The target is a PIN domain-containing protein from Candidatus Woesearchaeota archaeon.

Target sequence: MNYFFDTYALIELIEGNEQYKKYFSETVITLRDNLAEMYYFLLKTYGEKKALFYCEKFSRIVVDFPLSAISKAMLFRYANKKKKLSYIDSFGYTYALEHDLAFVTGDRAFKGMKNVEIVR

Starting nanobody, numbered sequentially along the chain: EVQLVESGGGLVQPGGSLRLSCAASGRTDSIYAMGWFRQAPGKGRELVASIILSSGRTYYPDSVEGRFTISRDNAKRMVYLQMNSLRAEDTAVYYCAAILLGSRSVGTDYWGQGTQVTVSS

Predicted starting complex, target first:
Amino acid sequence: MNYFFDTYALIELIEGNEQYKKYFSETVITLRDNLAEMYYFLLKTYGEKKALFYCEKFSRIVVDFPLSAISKAMLFRYANKKKKLSYIDSFGYTYALEHDLAFVTGDRAFKGMKNVEIVR
Amino acid sequence: EVQLVESGGGLVQPGGSLRLSCAASGRTDSIYAMGWFRQAPGKGRELVASIILSSGRTYYPDSVEGRFTISRDNAKRMVYLQMNSLRAEDTAVYYCAAILLGSRSVGTDYWGQGTQVTVSS
Repeated sequence: MNYFFDTYALIELIEGNEQYKKYFSETVITLRDNLAEMYYFLLKTYGEKKALFYCEKFSRIVVDFPLSAISKAMLFRYANKKKKLSYIDSFGYTYALEHDLAFVTGDRAFKGMKNVEIVR
Repeated sequence: EVQLVESGGGLVQPGGSLRLSCAASGRTDSIYAMGWFRQAPGKGRELVASIILSSGRTYYPDSVEGRFTISRDNAKRMVYLQMNSLRAEDTAVYYCAAILLGSRSVGTDYWGQGTQVTVSS
């Protein structure tokens, strides 16, 4: 099974949340923007050394978000504007849906959506 | 919107102690971590303690480890910083920060107004 981790999922993995152990042997990908958000969070909570370490570690699972995918992502965000989703989560979710990946997140705004695993 | 109000700053002698408090109000359920930062004159803000609200996991840089303790009371929406063995170099404005981690708020932090801590003979 192939999985897309949003920024929350990346951080929960780093924090050692036991519910994420099932993903250790699975194929996991993310976007560059999710990695940037992860870096910024780690910088604020643990300092630069830890942020650099995990940014380098997870760079291997980053995939490109093609320009051709922007319209689907932004139409999705517009259709769901009451949920106030970030641009980055809209990119991540629609990428995951397009590539038949499970979108792993802790954000309950995604509850009930196709291909979503909410893991807190 | 999250509002943070710090209290407990003041003047203290070297070797003394202070306890800072931070009261959070508003939409606090989106806060993932809380931190204390300090800013001395002419310097940038630096992290001095953080806590992950759900797990209680804490972090301290070397400059304060063993002297400062962050704690939380989730029911009261309070975060505290116990500062012991204070030194002149701890003199700064101390800020409480709410660090969000969610689809709608990454990169948006909320800050308190700051409370002055002065360590002087």

All structures and binding effects described here are computed predictions, not measurements.

## Variant 1: Y59D/L101Y

Y59D/L101Y ranks far worse than the starting design, which remains the parent sequence. In the parent, Y59 in CDR2 rests against target Y46 and hydrogen-bonds to its backbone, while L101 in CDR3 sits on a hydrophobic patch formed by target Y8, I11 and F41. The variant cannot be placed reliably on the target, so contacts do not show which mutation matters more.

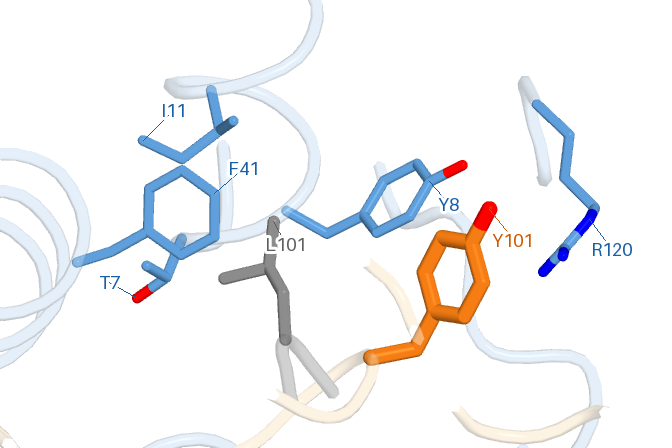
L101Y laid onto the parent's pose, with the old side chain in gray, the new one in orange, and target residues including Y8, I11 and F41 in blue. Each close-up shows one of several predicted models, with close polar atoms joined by dashes; some don't hold up in repeat predictions, and the text doesn't count them.

## Variant 2: S54R

S54R, in CDR2, is predicted to bind better than the parent sequence. The serine has no stable contact with the target, whereas the longer, positively charged arginine forms a salt bridge with target E12. Binder R57 also settles against target E15. The gain probably comes from matching the charge of this acidic stretch of helix. S54R is carried forward.

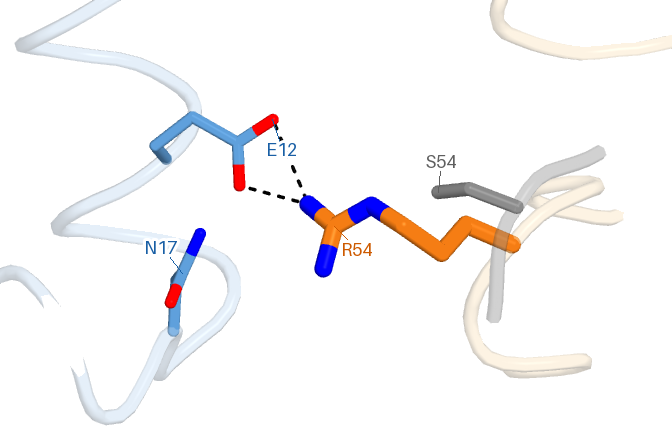
S54R with target E12 and N17.

## Variant 3: Y59L

Y59L scores far below the parent sequence. Leucine is hydrophobic, but it has neither the aromatic ring that lies against target Y46 nor a hydroxyl to bond with that residue's backbone. No dependable binding pose emerges, so the importance of either feature is only an inference.

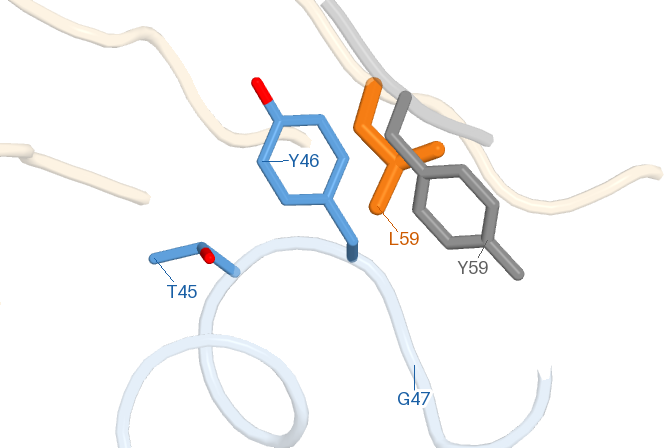
Y59L with target T45, Y46 and G47.

## Variant 4: I99F/S103G

The CDR3 pair I99F/S103G ranks better than the parent sequence. F99 keeps the isoleucine's contacts with target K44 and T45 but not the one with F41. S103 hydrogen-bonds to target S86, D89 and D107, which glycine only grazes.

These losses do not explain the improvement. The larger ring may fit its site better, or glycine may let the loop relax, but neither mutation is tested alone. Both join S54R in the parent sequence.

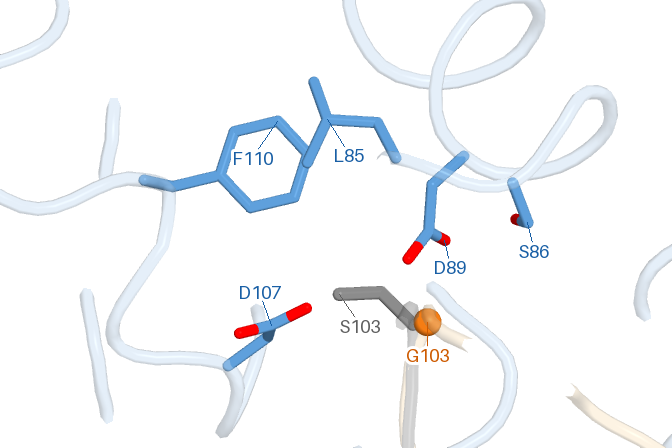
S103G with target residues including S86, D89 and D107.

## Variant 5: Y32A/R57F

Y32A/R57F is predicted to bind far worse than the parent sequence. Y32 in CDR1 spans target Y8, I11, E12, E15 and F41 and hydrogen-bonds to E12, while alanine reaches only F41. In CDR2, F57 still leans on target Y46 but loses the arginine's salt bridge to target E15 and its hydrogen bond to the E15 backbone. Binder Y59 picks up contact with target G47 but loses its bond to the Y46 backbone. Either mutation could account for much of the drop.

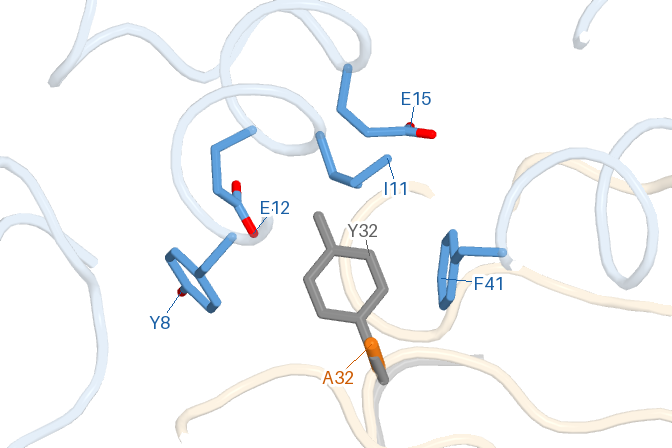
Y32A with target Y8, I11, E12, E15 and F41.

## Variant 6: S50E/L100M

With S50E/L100M, the design ranks far worse than the parent sequence. S50 in CDR2 fits against target T45 and hydrogen-bonds to its backbone, while L100 in CDR3 has no consistent target contact. A long, charged glutamate may not fit where the serine does, but the variant has no trustworthy pose, and an effect of L100M cannot be excluded.

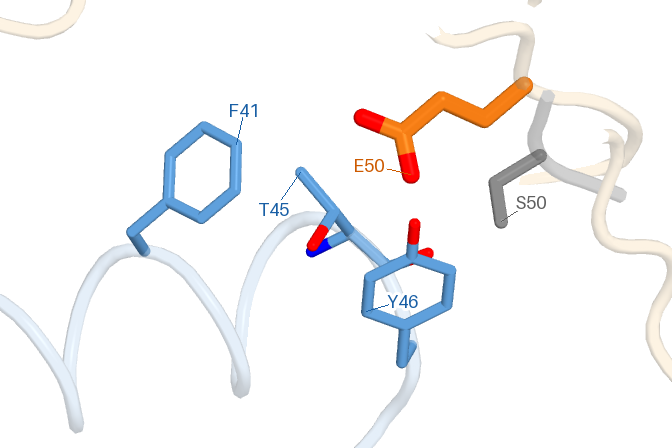
S50E with target F41, T45 and Y46.

## Variant 7: S50D/R54H

S50D/R54H scores far below the parent sequence. D50 still touches target T45 but loses the bond to its backbone, plausibly because aspartate cannot donate a hydrogen bond as serine does.

The parent's R54 forms a salt bridge with target E12 and a hydrogen bond with target Y8, although it lies near the like-charged target R120. Histidine offers only a hydrogen bond to E12. Both mutations may contribute, and a new contact between binder A33 and target F41 does not compensate.

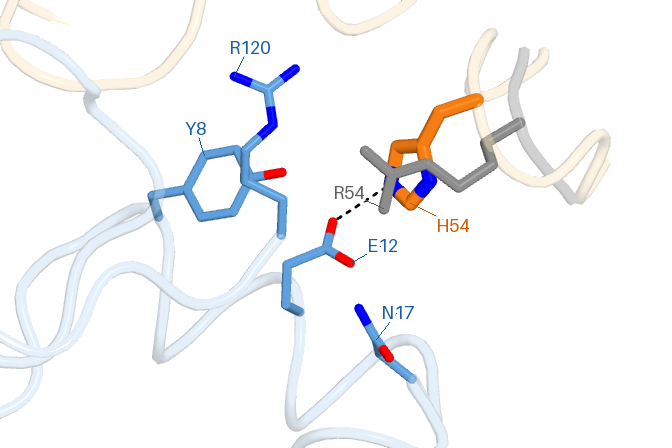
R54H with target Y8, E12, N17 and R120.

## Variant 8: R54Y

R54Y ranks worse than the parent sequence. Tyrosine lies against target E12 and hydrogen-bonds to it, and binder V106 gains contact with target T7, but the salt bridge and the bond to target Y8 are gone. Pairing charges with E12 appears to be worth more than avoiding repulsion from target R120.

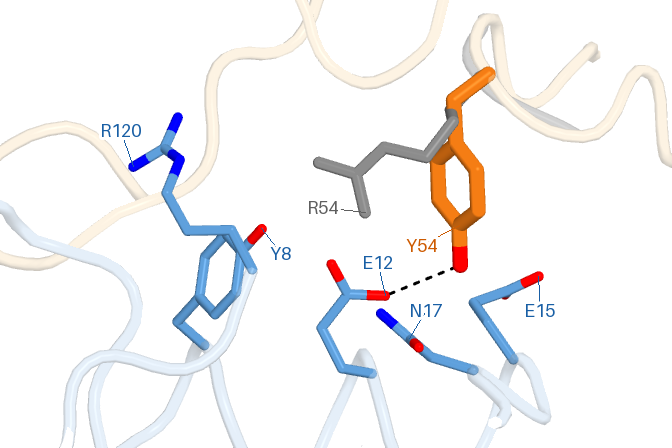
R54Y with target Y8, E12, E15, N17 and R120.

## Variant 9: R57P

The single mutation R57P is predicted to bind worse than the parent sequence. Proline only brushes target E15 and Y46, giving up the salt bridge and hydrogen bond to E15 and the close fit against Y46. This suggests that arginine's reach and charge are both useful here, though proline may also distort CDR2.

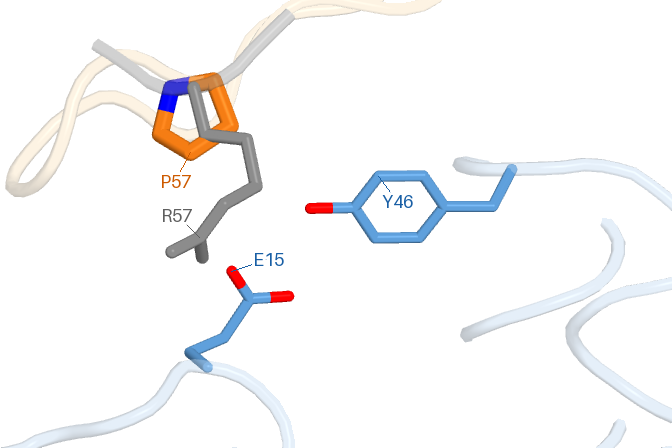
R57P with target E15 and Y46.

## Variant 10: S50T/R54F

S50T/R54F scores below the parent sequence. Threonine retains a hydroxyl and preserves the serine's contact with target T45, including the bond to its backbone. F54 rests on target E15 and loses the arginine's polar links to target Y8 and E12. The contacts make R54F the likelier cause, although the mutations are not separated.

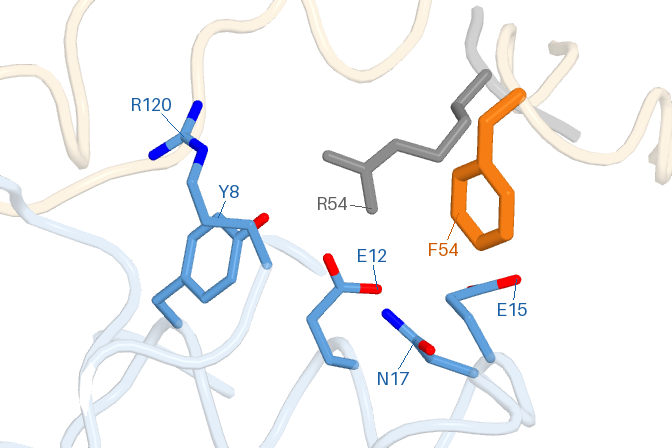
R54F with target Y8, E12, E15, N17 and R120.

## Variant 11: D109Q

D109Q, in CDR3, ranks far worse than the parent sequence. Aspartate sits against target K44 in a salt bridge, which neutral glutamine reduces to a hydrogen bond. Elsewhere, binder Y32 loses contact with target Y8, and binder Y59 loses its bond to the target Y46 backbone. New contacts from binder V106 to target T7 and from the binder G107 backbone to K44 do not make up the difference. The charge pair probably helps hold the wider interface in position.

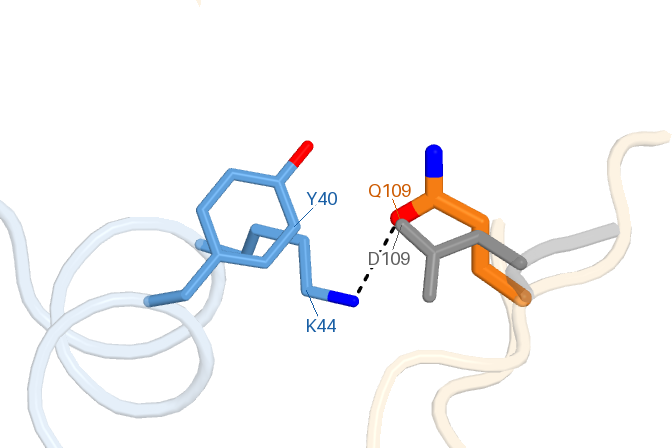
D109Q with target Y40 and K44.

## Variant 12: I52K

With I52K in CDR2, the nanobody is predicted to bind worse than the parent sequence. Lysine keeps the isoleucine's contacts with target E15 and Y46 and adds a salt bridge to E15, but binder R54 loses its own bridge to target E12. Another positive charge beside binder R54 and R57 may crowd the loop, displacing an existing pairing.

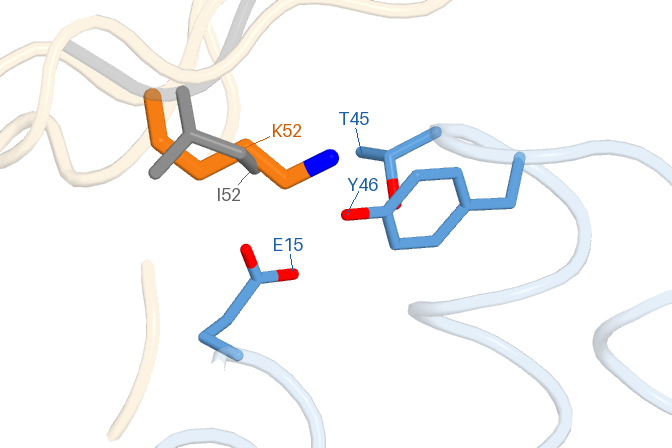
I52K with target E15, T45 and Y46.

## Variant 13: Y32G

Y32G scores below the parent sequence. Without a side chain, position 32 loses its contacts with target Y8, I11, E12 and E15, including the hydrogen bond to E12, and scarcely reaches F41. Binder A33 and I52 now touch target F41, and I52 also meets target T45, but these contacts apparently cannot replace the tyrosine.

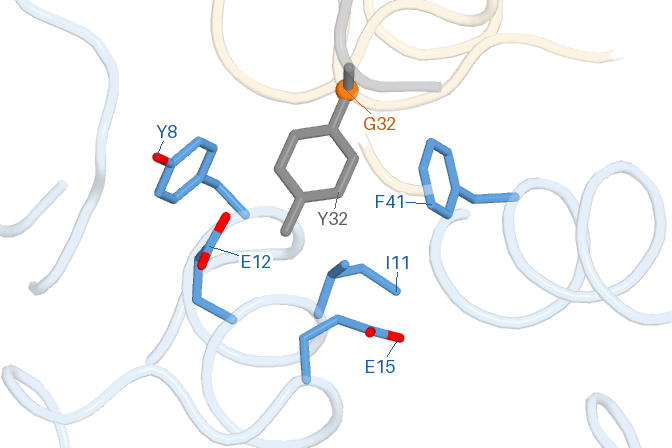
Y32G with target Y8, I11, E12, E15 and F41.

## Variant 14: L101Y

On its own, L101Y ranks worse than the parent sequence. Tyrosine contacts target T7 and Y8 and hydrogen-bonds to the Y8 backbone, but gives up the leucine's contacts with target I11 and F41. This hydrophobic patch seems better served by a compact aliphatic side chain than by a longer one with a polar tip.

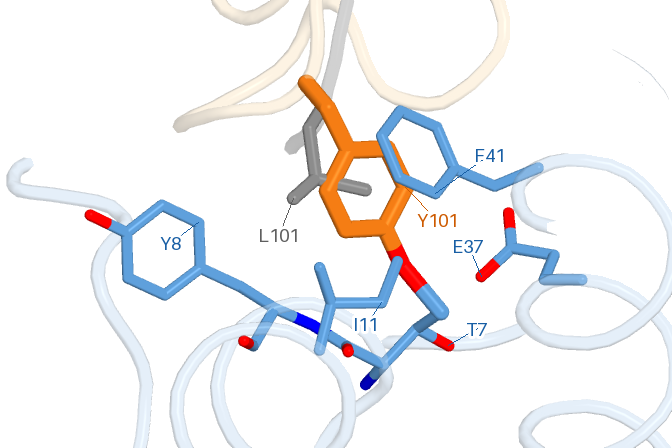
L101Y with target T7, Y8, I11, E37 and F41.

## Variant 15: Y32L/I52A

Y32L/I52A is predicted to bind far worse than the parent sequence. L32 keeps contact with target Y8 and F41 but loses I11, E12 and E15, while A52 keeps target E15 but loses Y46. Binder R57 and Y59 both lose their hydrogen bonds to the target backbone, and R57 ends up near the like-charged target K50.

New hydrogen bonds link the binder D29 backbone to target R120 and binder S55 to target E15. Shrinking both side chains seems to shift the interface into a poorer arrangement.

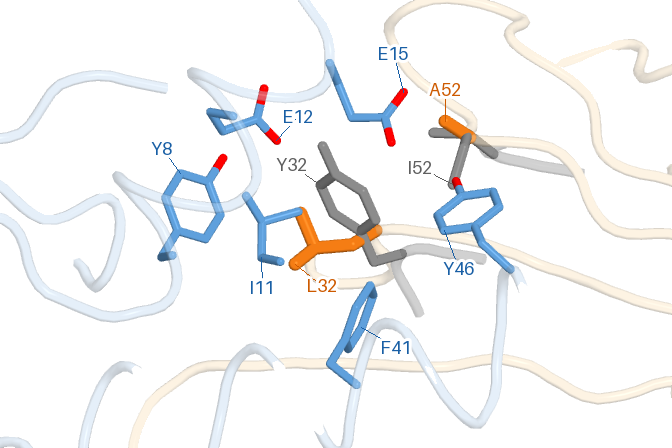
Y32L/I52A with target Y8, I11, E12, E15, F41 and Y46.

## Variant 16: R54I/L100A

R54I/L100A scores below the parent sequence. Isoleucine makes no lasting target contact, so the arginine's links to target Y8 and E12 disappear. Position 100 has no stable contact as either leucine or alanine. Losing R54 is a plausible cause, in line with its other replacements, but L100A could affect the shape of CDR3.

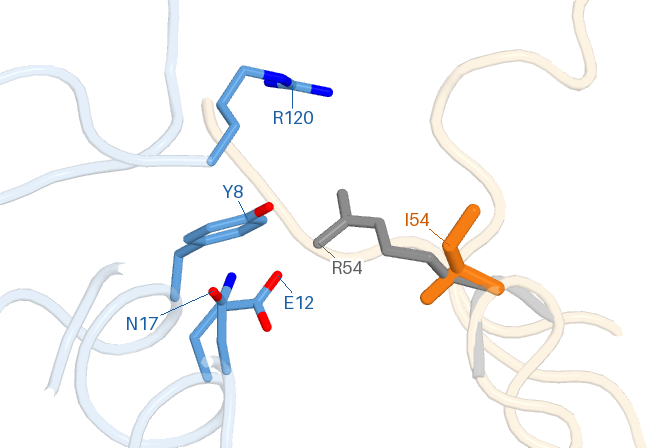
R54I with target Y8, E12, N17 and R120.

## Variant 17: Y32S/V106G

Y32S/V106G ranks worse than the parent sequence. S32 touches only target F41, its hydroxyl presumably too close to the binder backbone to reach target E12. In CDR3, G106 loses the valine's contact with target E37 and only skims target S86. As with Y32G, binder A33 and I52 gain contact with target F41, and I52 with target T45. The share due to V106G is unresolved.

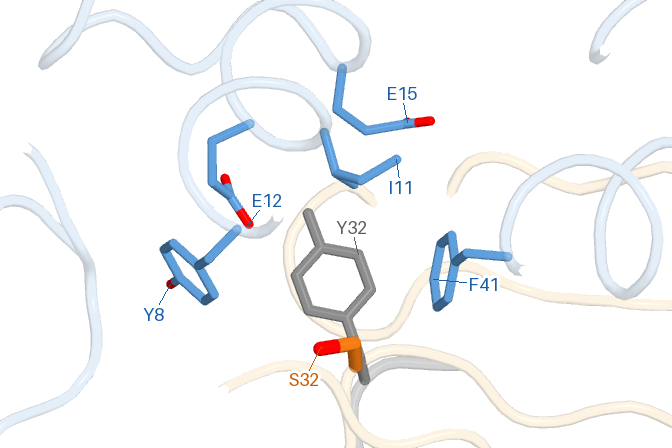
Y32S with target Y8, I11, E12, E15 and F41.

## Final design

The best design is variant 4, which carries S54R/I99F/S103G. It ranks far better than the starting nanobody, and its interface is predicted with confidence.

Final sequence: EVQLVESGGGLVQPGGSLRLSCAASGRTDSIYAMGWFRQAPGKGRELVASIILRSGRTYYPDSVEGRFTISRDNAKRMVYLQMNSLRAEDTAVYYCAAFLLGGRSVGTDYWGQGTQVTVSS

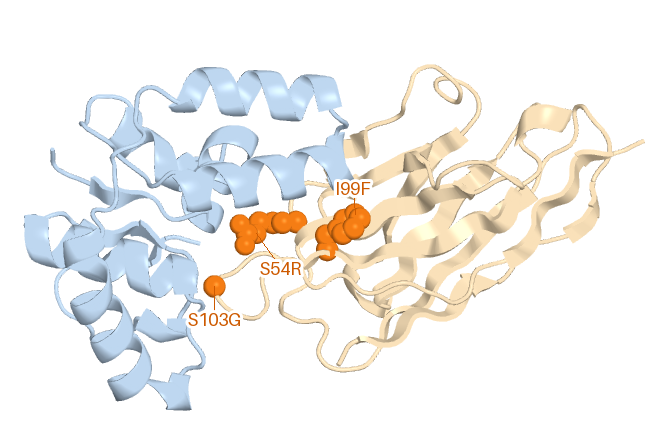
The final complex, with the target in pale blue, the binder in pale orange, and the side chains that differ from the start as orange spheres.

## What the predictions favor

The predictions favor complementary charges at specific sites: arginine at binder positions 54 and 57 for target E12 and E15, and aspartate at 109 for target K44.

For the patch formed by target Y8, I11 and F41, they favor leucine at binder position 101 and tyrosine at 32, which also bonds to target E12. Along target T45 and Y46, they favor a small hydroxyl-bearing side chain at binder position 50, isoleucine at 52 and tyrosine at 59. Binder F99 and G103 are supported only as a pair.

The changes to avoid are shrinking binder Y32, replacing Y59, putting tyrosine at 101, removing the charge at 54, 57 or 109, and adding lysine at 52. Acidic residues at 50 also look unfavorable, though they appear only alongside other mutations. A new hydrogen bond or salt bridge need not improve predicted binding when it displaces existing contacts.